Engineer: The target is superoxide dismutase from the Cyanobacteriota/Melainabacteria group: MSTATFGLQAKKFTHLKGLKGISDELLETHFKLYEGYVNNCNTLHQKVEELTKGGKSGTPEYSELKRRYGFEHNGVILHEYYFENMKPSGNPIDQNGKLHKKICECFWDWNTFEQDFKNVGKMRGIGWAILFQDPNTKRLSNHFIMDHENGNPAGYKPILVMDVWEHAYIPDYKATERPKYIDAFWSNVDWKVIESRLLG

The starting minibinder is: SEEIEKEKDEVLKELIATRDNVMYSRFEYFYILYKNGKVSEESFKNFIKLMKEYLETGDEKIADKIKEEFVEALQKMSQ

Co-folded model of the target and the binder:
Amino acid sequence: MSTATFGLQAKKFTHLKGLKGISDELLETHFKLYEGYVNNCNTLHQKVEELTKGGKSGTPEYSELKRRYGFEHNGVILHEYYFENMKPSGNPIDQNGKLHKKICECFWDWNTFEQDFKNVGKMRGIGWAILFQDPNTKRLSNHFIMDHENGNPAGYKPILVMDVWEHAYIPDYKATERPKYIDAFWSNVDWKVIESRLLG
Amino acid sequence: SEEIEKEKDEVLKELIATRDNVMYSRFEYFYILYKNGKVSEESFKNFIKLMKEYLETGDEKIADKIKEEFVEALQKMSQ
């Protein structure tokens, strides 16, 4: 029997207290939702392992767990990226740094990039606006990811991650005020973290 | 209570089986609000009832009502 023990531990994001325009109360509930994804991933791993060991990978139960895995796993990873790339009042981008240069190469200038990202975040639907980097070409592009998994370019690395699920903003903003949330998110981006994620 | 937890688990299982991720997320979030004392037990029981009716009928008017209840609960939490 393979005995590699799977046990994800929920990360703590105490650095997020006092975000501009995103309340501590909203974040407290959001952390609990994130912890639910972690717990669900652990349960899924355990059940899949038991079914595999029992020779039951050909069953409907196994198939359903495998279909669910991407949703739960990406729920963990995308929330971690999201929480990690914010801090109260953010950190400004180094205009002489590699990230700023790459953004301008890919989007002509900063303003074009900023509007492109925010407009992706305003797309109809529930999910994520993500700035990705293609690890082969090093080019940057913005994409909307429906739910936690639909639309993800295979192999691209998330660089900047913004949650636009209803639970990310409605406690602090009306359902029709996603653009105001996006501006609040933008003011809290830690561009040092974003630059640290750049592959090249 | 134990009965509420059983009904919650039944609803979540069915939402997973139907792959209704938006309703799954709303239901799980409403449950978190209930566990944190932000919504009453009666409100959560009513939400369970709406969700079960939606799952049995597929009625879009019930789906709209679920969204309205969810949005209202979130907005009240922030006050």
């Amino acid at each position: 029997m393979s005995t590699a023990t799977f046990g994800l531990q929920a990360k703590k994001f105490t650095h997020l207290k006092g975000l501009k325009g995103i309340s501590d109360e909203l974040l407290e509930t959001h952390f609990k939702l994130y912890e639910g994804y972690v717990n669900n991933c652990n349960t899924l791993h355990q059940k899949v392992e038991e079914l595999t060991k029992g020779g039951k990978s050909g069953t409907p139960e196994y198939s359903e767990l495998k279909r669910r895995y991407g949703f739960e796993h990406n729920g963990v990873i995308l929330h971690e990226y999201y929480f990690e790339n914010m801090k109260p009042s953010g950190n400004p981008i180094d205009q002489n740094g590699k990230l700023h240069k790459k953004i301008c190469e890919c989007f002509w200038d900063w303003n074009t990039f900023e509007q492109d990202f925010k407009n992706v975040g305003k797309m109809r639907g529930i999910g994520w606006a993500i700035l990705f980097q293609d690890p082969n070409t090093k080019r940057l592009s913005n994409h909307f990811i429906m739910d936690h998994e639909n639309g993800n370019p295979a192999g691209y690395k998330p660089i900047l991650v913004m949650d636009v699920w209803e639970h990310a903003y409605i406690p602090d903003y009306k359902a029709t005020e996603r653009p105001k949330y996006i501006d609040a998110f933008w003011s809290n981006v830690d561009w040092k973290v974003i630059e640290s994620r750049l592959l090249g | 209570s134990e009965e509420i937890e059983k009904e919650k688990d039944e609803v979540l299982k069915e939402l997973i089986a139907t792959r209704d991720n938006v309703m799954y997320s709303r239901f799980e979030y409403f449950y978190i609000l209930y566990k944190n004392g932000k919504v009453s037990e009666e409100s959560f029981k009513n939400f369970i009832k709406l969700m079960k009716e939606y799952l049995e009928t597929g009625d879009e008017k019930i789906a709209d009502k679920i969204k309205e209840e969810f949005v209202e609960a979130l907005q009240k939490m922030s006050q």

Analyst: All structures and outcomes here are computed predictions, plausible but unconfirmed by measurement.

Engineer: The first round changes binder Val71 to Leu, in helix 4. What happens?

Analyst: The modelled interface deteriorates. Valine rests against target Ile170, whereas leucine only grazes it and target Glu166 and Ala175, suggesting a poorer fit despite its extra carbon. The starting design remains the template, the best so far, on which each round builds.

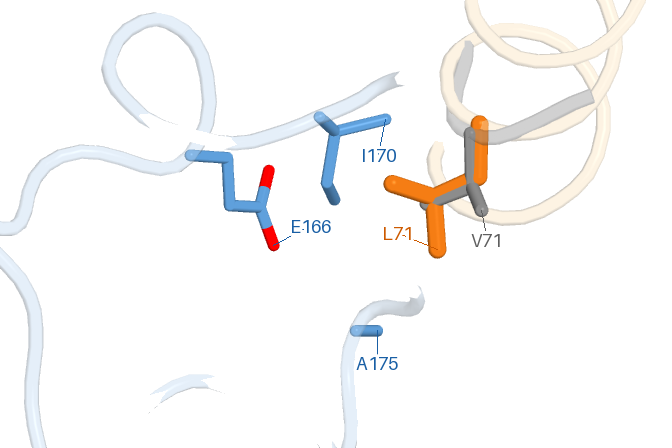
Binder Val71 to Leu, with the old side chain gray, the new one orange, and target Glu166, Ile170 and Ala175 blue. The close-ups each come from a single predicted structure, whose polar contacts are dashed; the text counts only contacts that most of the models share.

Engineer: What about Ile16 to Thr in helix 1, Arg19 to Gln in a loop, and Val71 to Tyr and Leu74 to Gln in helix 4?

Analyst: A large predicted loss. In the template, binder Ile16 meets target Arg68, binder Arg19 sits near the like-charged target Arg67, and the helix 4 pair covers target Ile170 and Pro171. The variant cannot be placed reliably. Disrupted nonpolar packing may outweigh any relief of repulsion, but no single replacement can be blamed.

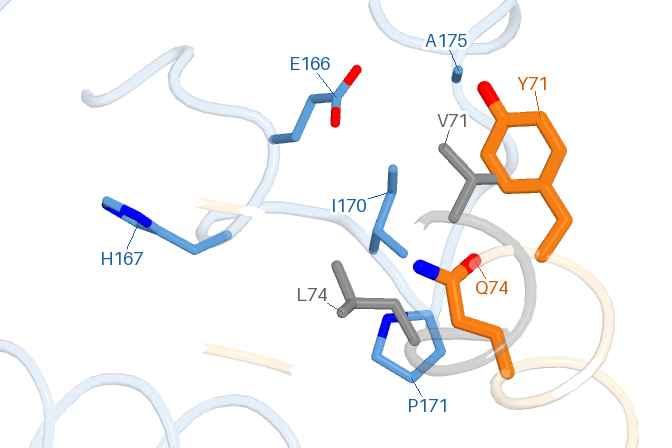
Binder Leu74 to Gln and Val71 to Tyr, near target Ile170 and Pro171.

Engineer: And Tyr29 to His, in helix 2?

Analyst: Predicted binding is essentially unchanged, so tyrosine stays. The smaller ring still meets target Thr29 and His167 but gives up Leu33, and some neighbouring packing goes too. The retained contacts may be sufficient.

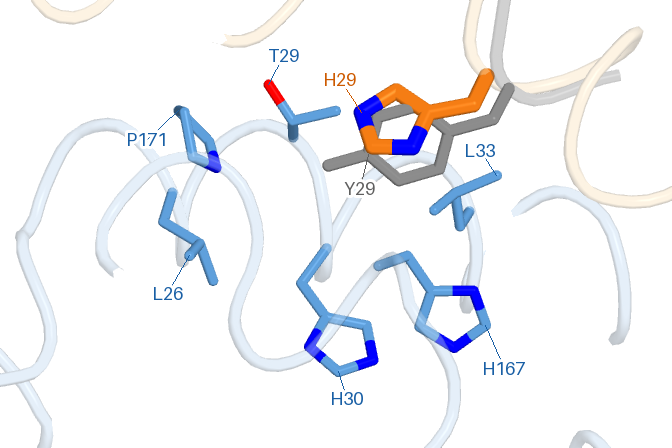
Binder Tyr29 to His, near target Thr29, Leu33 and His167.

Engineer: How does Glu28 to Asp fare, next door?

Analyst: The modelled interface holds level, and the template stands. Glutamate lies against target Leu33, which the shorter aspartate hardly reaches. Meanwhile, binder Met77 picks up target Thr29, possibly compensating.

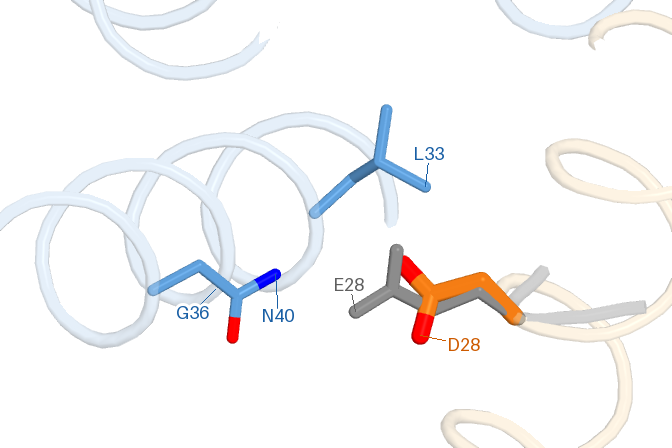
Binder Glu28 to Asp, beside target Leu33, Gly36 and Asn40.

Engineer: And reversing that charge, Glu28 to Lys?

Analyst: Again, no clear predicted gain or loss. Lysine leaves target Leu33 and just brushes Gly36 and Asn40, while binder Asn21 loses its hydrogen bond to target Asp147. Glutamate stays, though neither its length nor its charge seems critical.

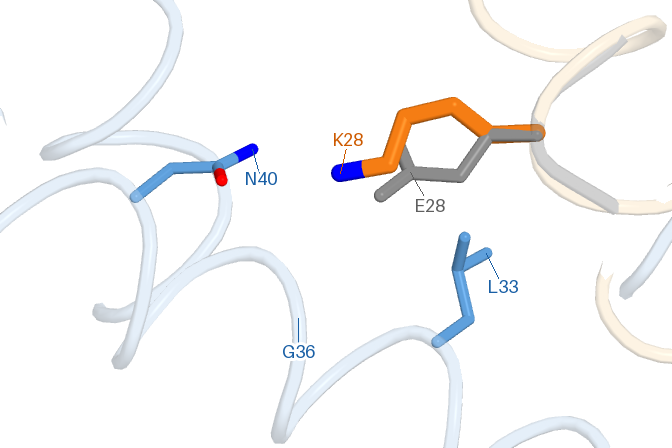
Binder Glu28 to Lys, beside target Leu33, Gly36 and Asn40.

Engineer: Further along helix 2, what does Ile32 to Tyr do?

Analyst: Predicted binding is sharply reduced. Isoleucine nestles against target Lys32 and Leu33, but with tyrosine no dependable arrangement emerges. The long aromatic side chain may be too bulky here, and isoleucine is retained.

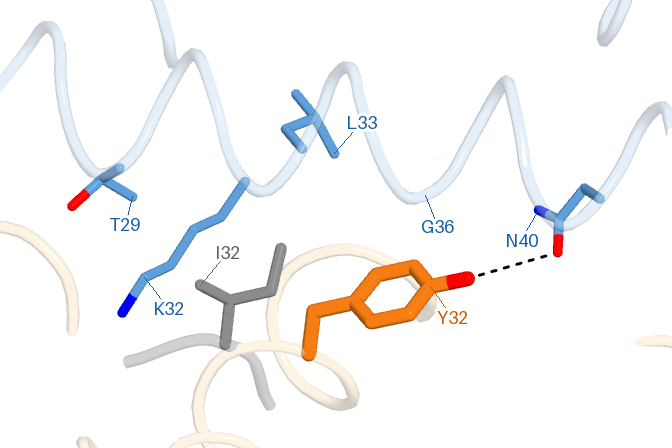
Binder Ile32 to Tyr, near target Thr29, Lys32 and Leu33.

Engineer: What about Asn21 to Ser, early in that helix?

Analyst: That is a predicted loss. Serine keeps the hydrogen bond to target Asp147 but trades contact with target Phe71 for Ile126. The binder shifts: its Lys13 reaches target Glu64, but its Tyr24, Phe70 and Leu74 lose contacts with target Asn40, Glu166 and Pro171, respectively. Asparagine's longer reach may help hold the whole binder in position.

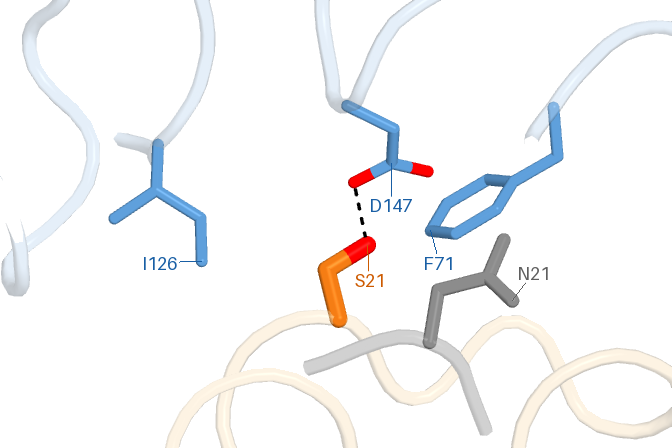
Binder Asn21 to Ser, with target Phe71, Ile126 and Asp147.

Engineer: And Gln75 to Leu, in helix 4?

Analyst: The modelled interface deteriorates, so glutamine stays. It has no consistent target partner in the template, and the leucine variant's placement is uncertain, so the contacts do not explain this result.

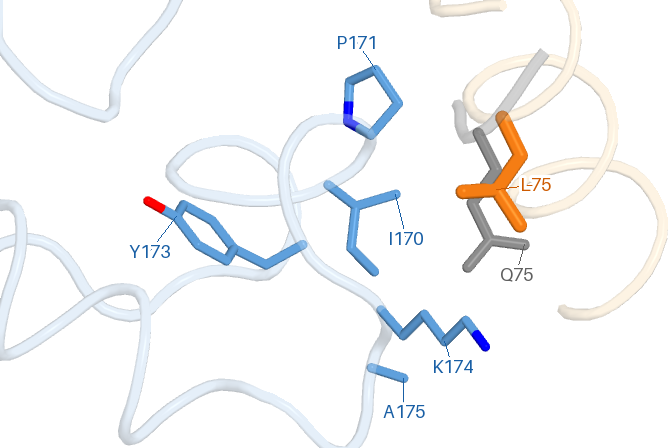
Binder Gln75 to Leu, near target Ile170, Tyr173 and Lys174.

Engineer: Suppose Tyr29 to His comes with three helix 4 replacements: Leu74 to Arg, Gln75 to Arg and Met77 to Val?

Analyst: Predicted binding is greatly reduced, and none is kept. Binder Leu74 and Met77 normally lean on target Pro171, with Leu74 also meeting target Ile170; the variant has no trustworthy placement. A charge against that nonpolar patch could be costly. Histidine alone is tolerated, but the other effects cannot be separated.

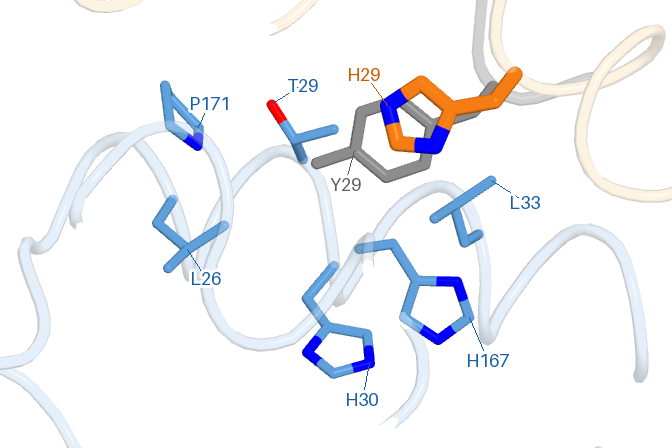
Binder Tyr29 to His, one of this round's replacements, near target Thr29, His167 and Pro171.

Engineer: What does Leu74 to Val do alone?

Analyst: The modelled interface improves, making this the template. Valine preserves the packing against target Ile170 and Pro171. Binder Gln75 now touches target Ile170 and hydrogen bonds to the backbones of that residue and target Tyr173. Perhaps the shorter side chain lets its neighbour approach.

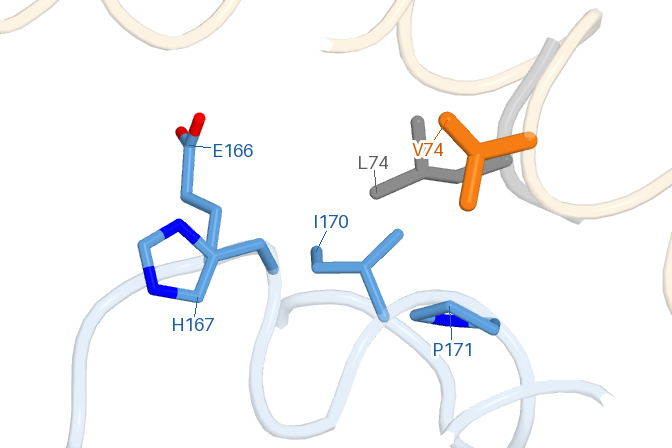
Binder Leu74 to Val, beside target Ile170 and Pro171.

Engineer: Back in helix 2, how about Ser25 to Asp?

Analyst: A predicted gain, so Asp25 joins Val74 in the template. Like serine, aspartate sits against target Trp165 and hydrogen bonds to target His167, but it also packs against that histidine. Binder Asn21 adds packing with target Asp147. The larger carboxylate, a good hydrogen bond acceptor, may fit the histidine more snugly.

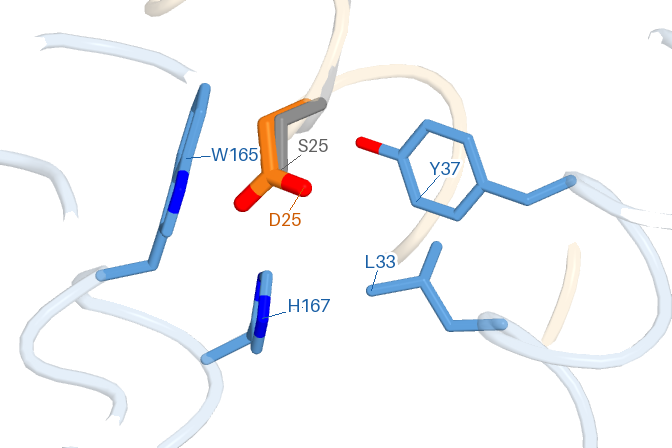
Binder Ser25 to Asp, with target Trp165 and His167.

Engineer: And Tyr29 to Phe, which removes a hydroxyl?

Analyst: Predicted binding is reduced, leaving the template as it is. The ring keeps target Thr29 and His167 and even adds Pro171, but binder Asn36 loses its hydrogen bond to target Lys32. That may contribute; the ring's own contacts offer no explanation.

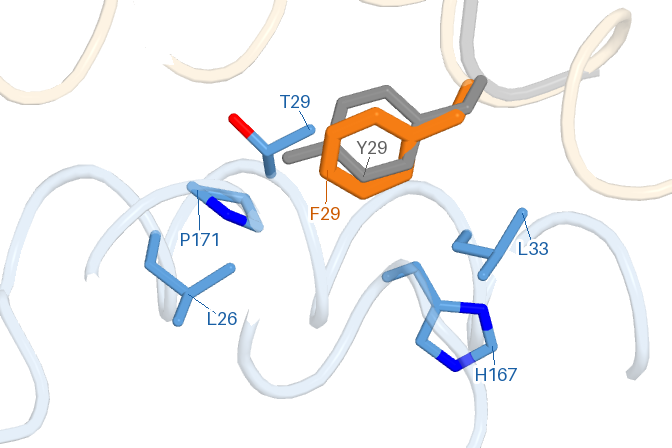
Binder Tyr29 to Phe, near target Thr29, His167 and Pro171.

Engineer: What about Tyr29 to Phe and Asn36 to Thr in helix 2, with Lys67 to Arg and Val74 to Leu in helix 4?

Analyst: The modelled interface improves, and all four enter the template. Binder Arg67 forms a salt bridge with target Glu166, which lysine scarcely reaches. Binder Phe29 adds target Leu33 to its contacts with Thr29 and His167. Binder Thr36 still touches target Lys32, without the hydrogen bond, and the restored Leu74 covers target Ile170 and Pro171 as valine does. Binder Asn21 loses its packing with target Asp147.

Arginine's broad charged group suits a carboxylate, making the bridge a plausible contributor, but no variant isolates it. Notice that a replacement unfavorable alone can belong to a favorable combination.

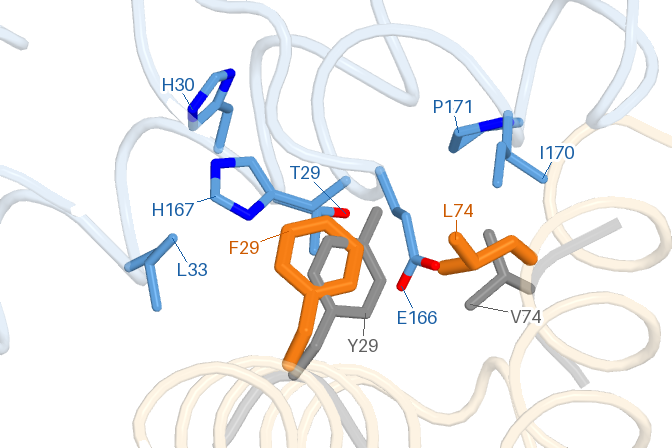
Binder Tyr29 to Phe and Val74 to Leu, with target Leu33, His167, Ile170 and Pro171.

Engineer: How does Ser78 to Lys fare, at the tip of helix 4?

Analyst: It brings a predicted loss, so serine stays. Serine hydrogen bonds to the backbone of target Pro171; lysine instead lies against that proline and forms a salt bridge with target Asp172. A flexible, probably exposed charge pair may be worth less than the short hydrogen bond it displaces.

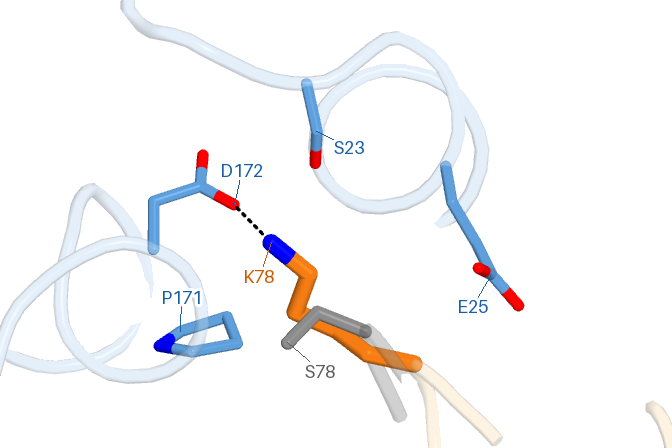
Binder Ser78 to Lys, beside target Pro171 and Asp172.

Engineer: And Ala17 to Leu, in helix 1?

Analyst: Predicted binding is about unchanged. Alanine has no lasting target contact, and leucine merely skims target Glu64, an unlikely partner for a greasy side chain. The template keeps alanine.

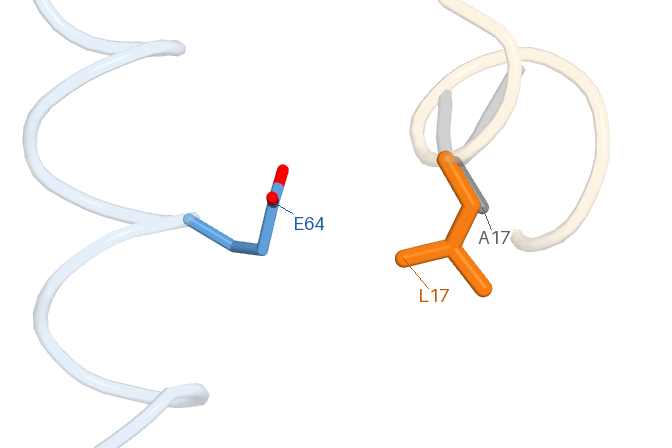
Binder Ala17 to Leu, near target Glu64.

Engineer: What about Val71 to Ile, in helix 4?

Analyst: The modelled interface is much the same, and valine remains. Both residues press against target Ile170, although binder Arg19 loses a salt bridge that the template now makes with target Glu64. Isoleucine and valine branch close to the backbone, which may preserve the fit that leucine misses in the earlier template.

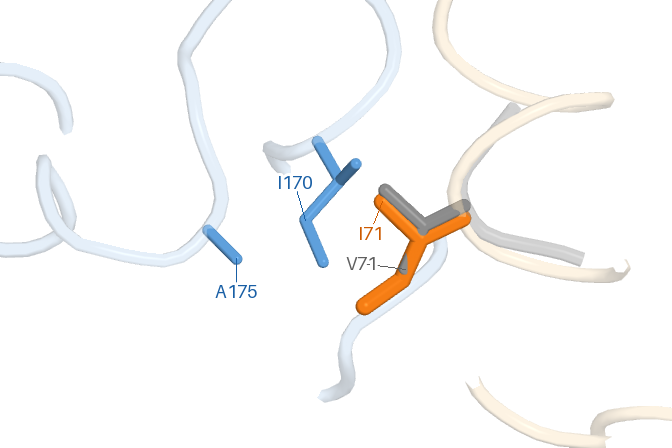
Binder Val71 to Ile, beside target Ile170 and Ala175.

Engineer: And binder Asp64 to Glu, in the same helix?

Analyst: There is no appreciable predicted change, so the template stands. Neither side chain steadily engages the target, and the charge is the same.

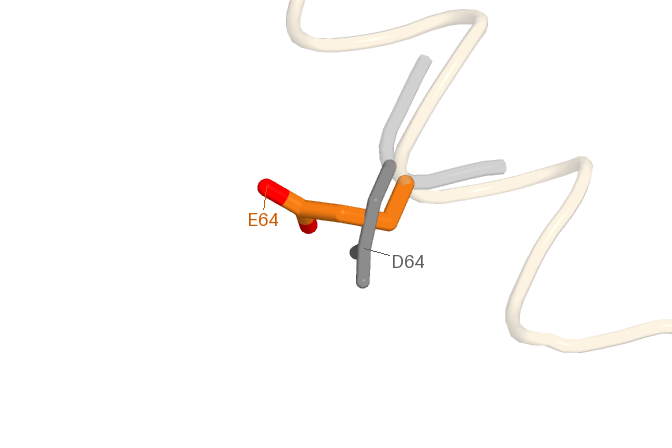
Binder Asp64 to Glu, with no target residue close enough to draw.

Engineer: Which design is best overall?

Analyst: The current template, a large predicted gain over the start, with a confidently modelled interface. It carries Ser25 to Asp, Tyr29 to Phe, Asn36 to Thr and Lys67 to Arg: SEEIEKEKDEVLKELIATRDNVMYDRFEFFYILYKTGKVSEESFKNFIKLMKEYLETGDEKIADKIREEFVEALQKMSQ

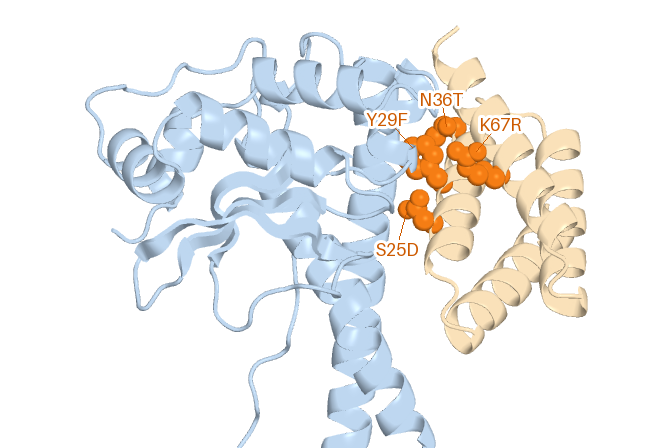
The final complex, with the target pale blue, the binder pale orange and side chains that differ from the start as orange spheres.

Engineer: So what does this target want from a binder?

Analyst: The predictions favor an interface carried by helices 2 and 4. On helix 2, that means asparagine at 21 spanning target Phe71 and Asp147, aspartate at 25 for target His167, a ring at 29 against target Thr29 and His167, and isoleucine at 32 against target Lys32 and Leu33. The preferred ring depends on the accompanying residues, while binder position 28 is permissive.

Binder Arg26 and Arg67 pair with target Glu166 from both helices. Helix 4 is modelled to suit valine or isoleucine at 71 and valine or leucine at 74, covering target Ile170 and Pro171, with serine at 78 bonding to the target backbone.

The predictions argue against serine at binder position 21, tyrosine at 32, leucine at 71 or 75, and lysine at 78. Polar or charged residues at 74 also look risky, although that evidence comes only from combined replacements.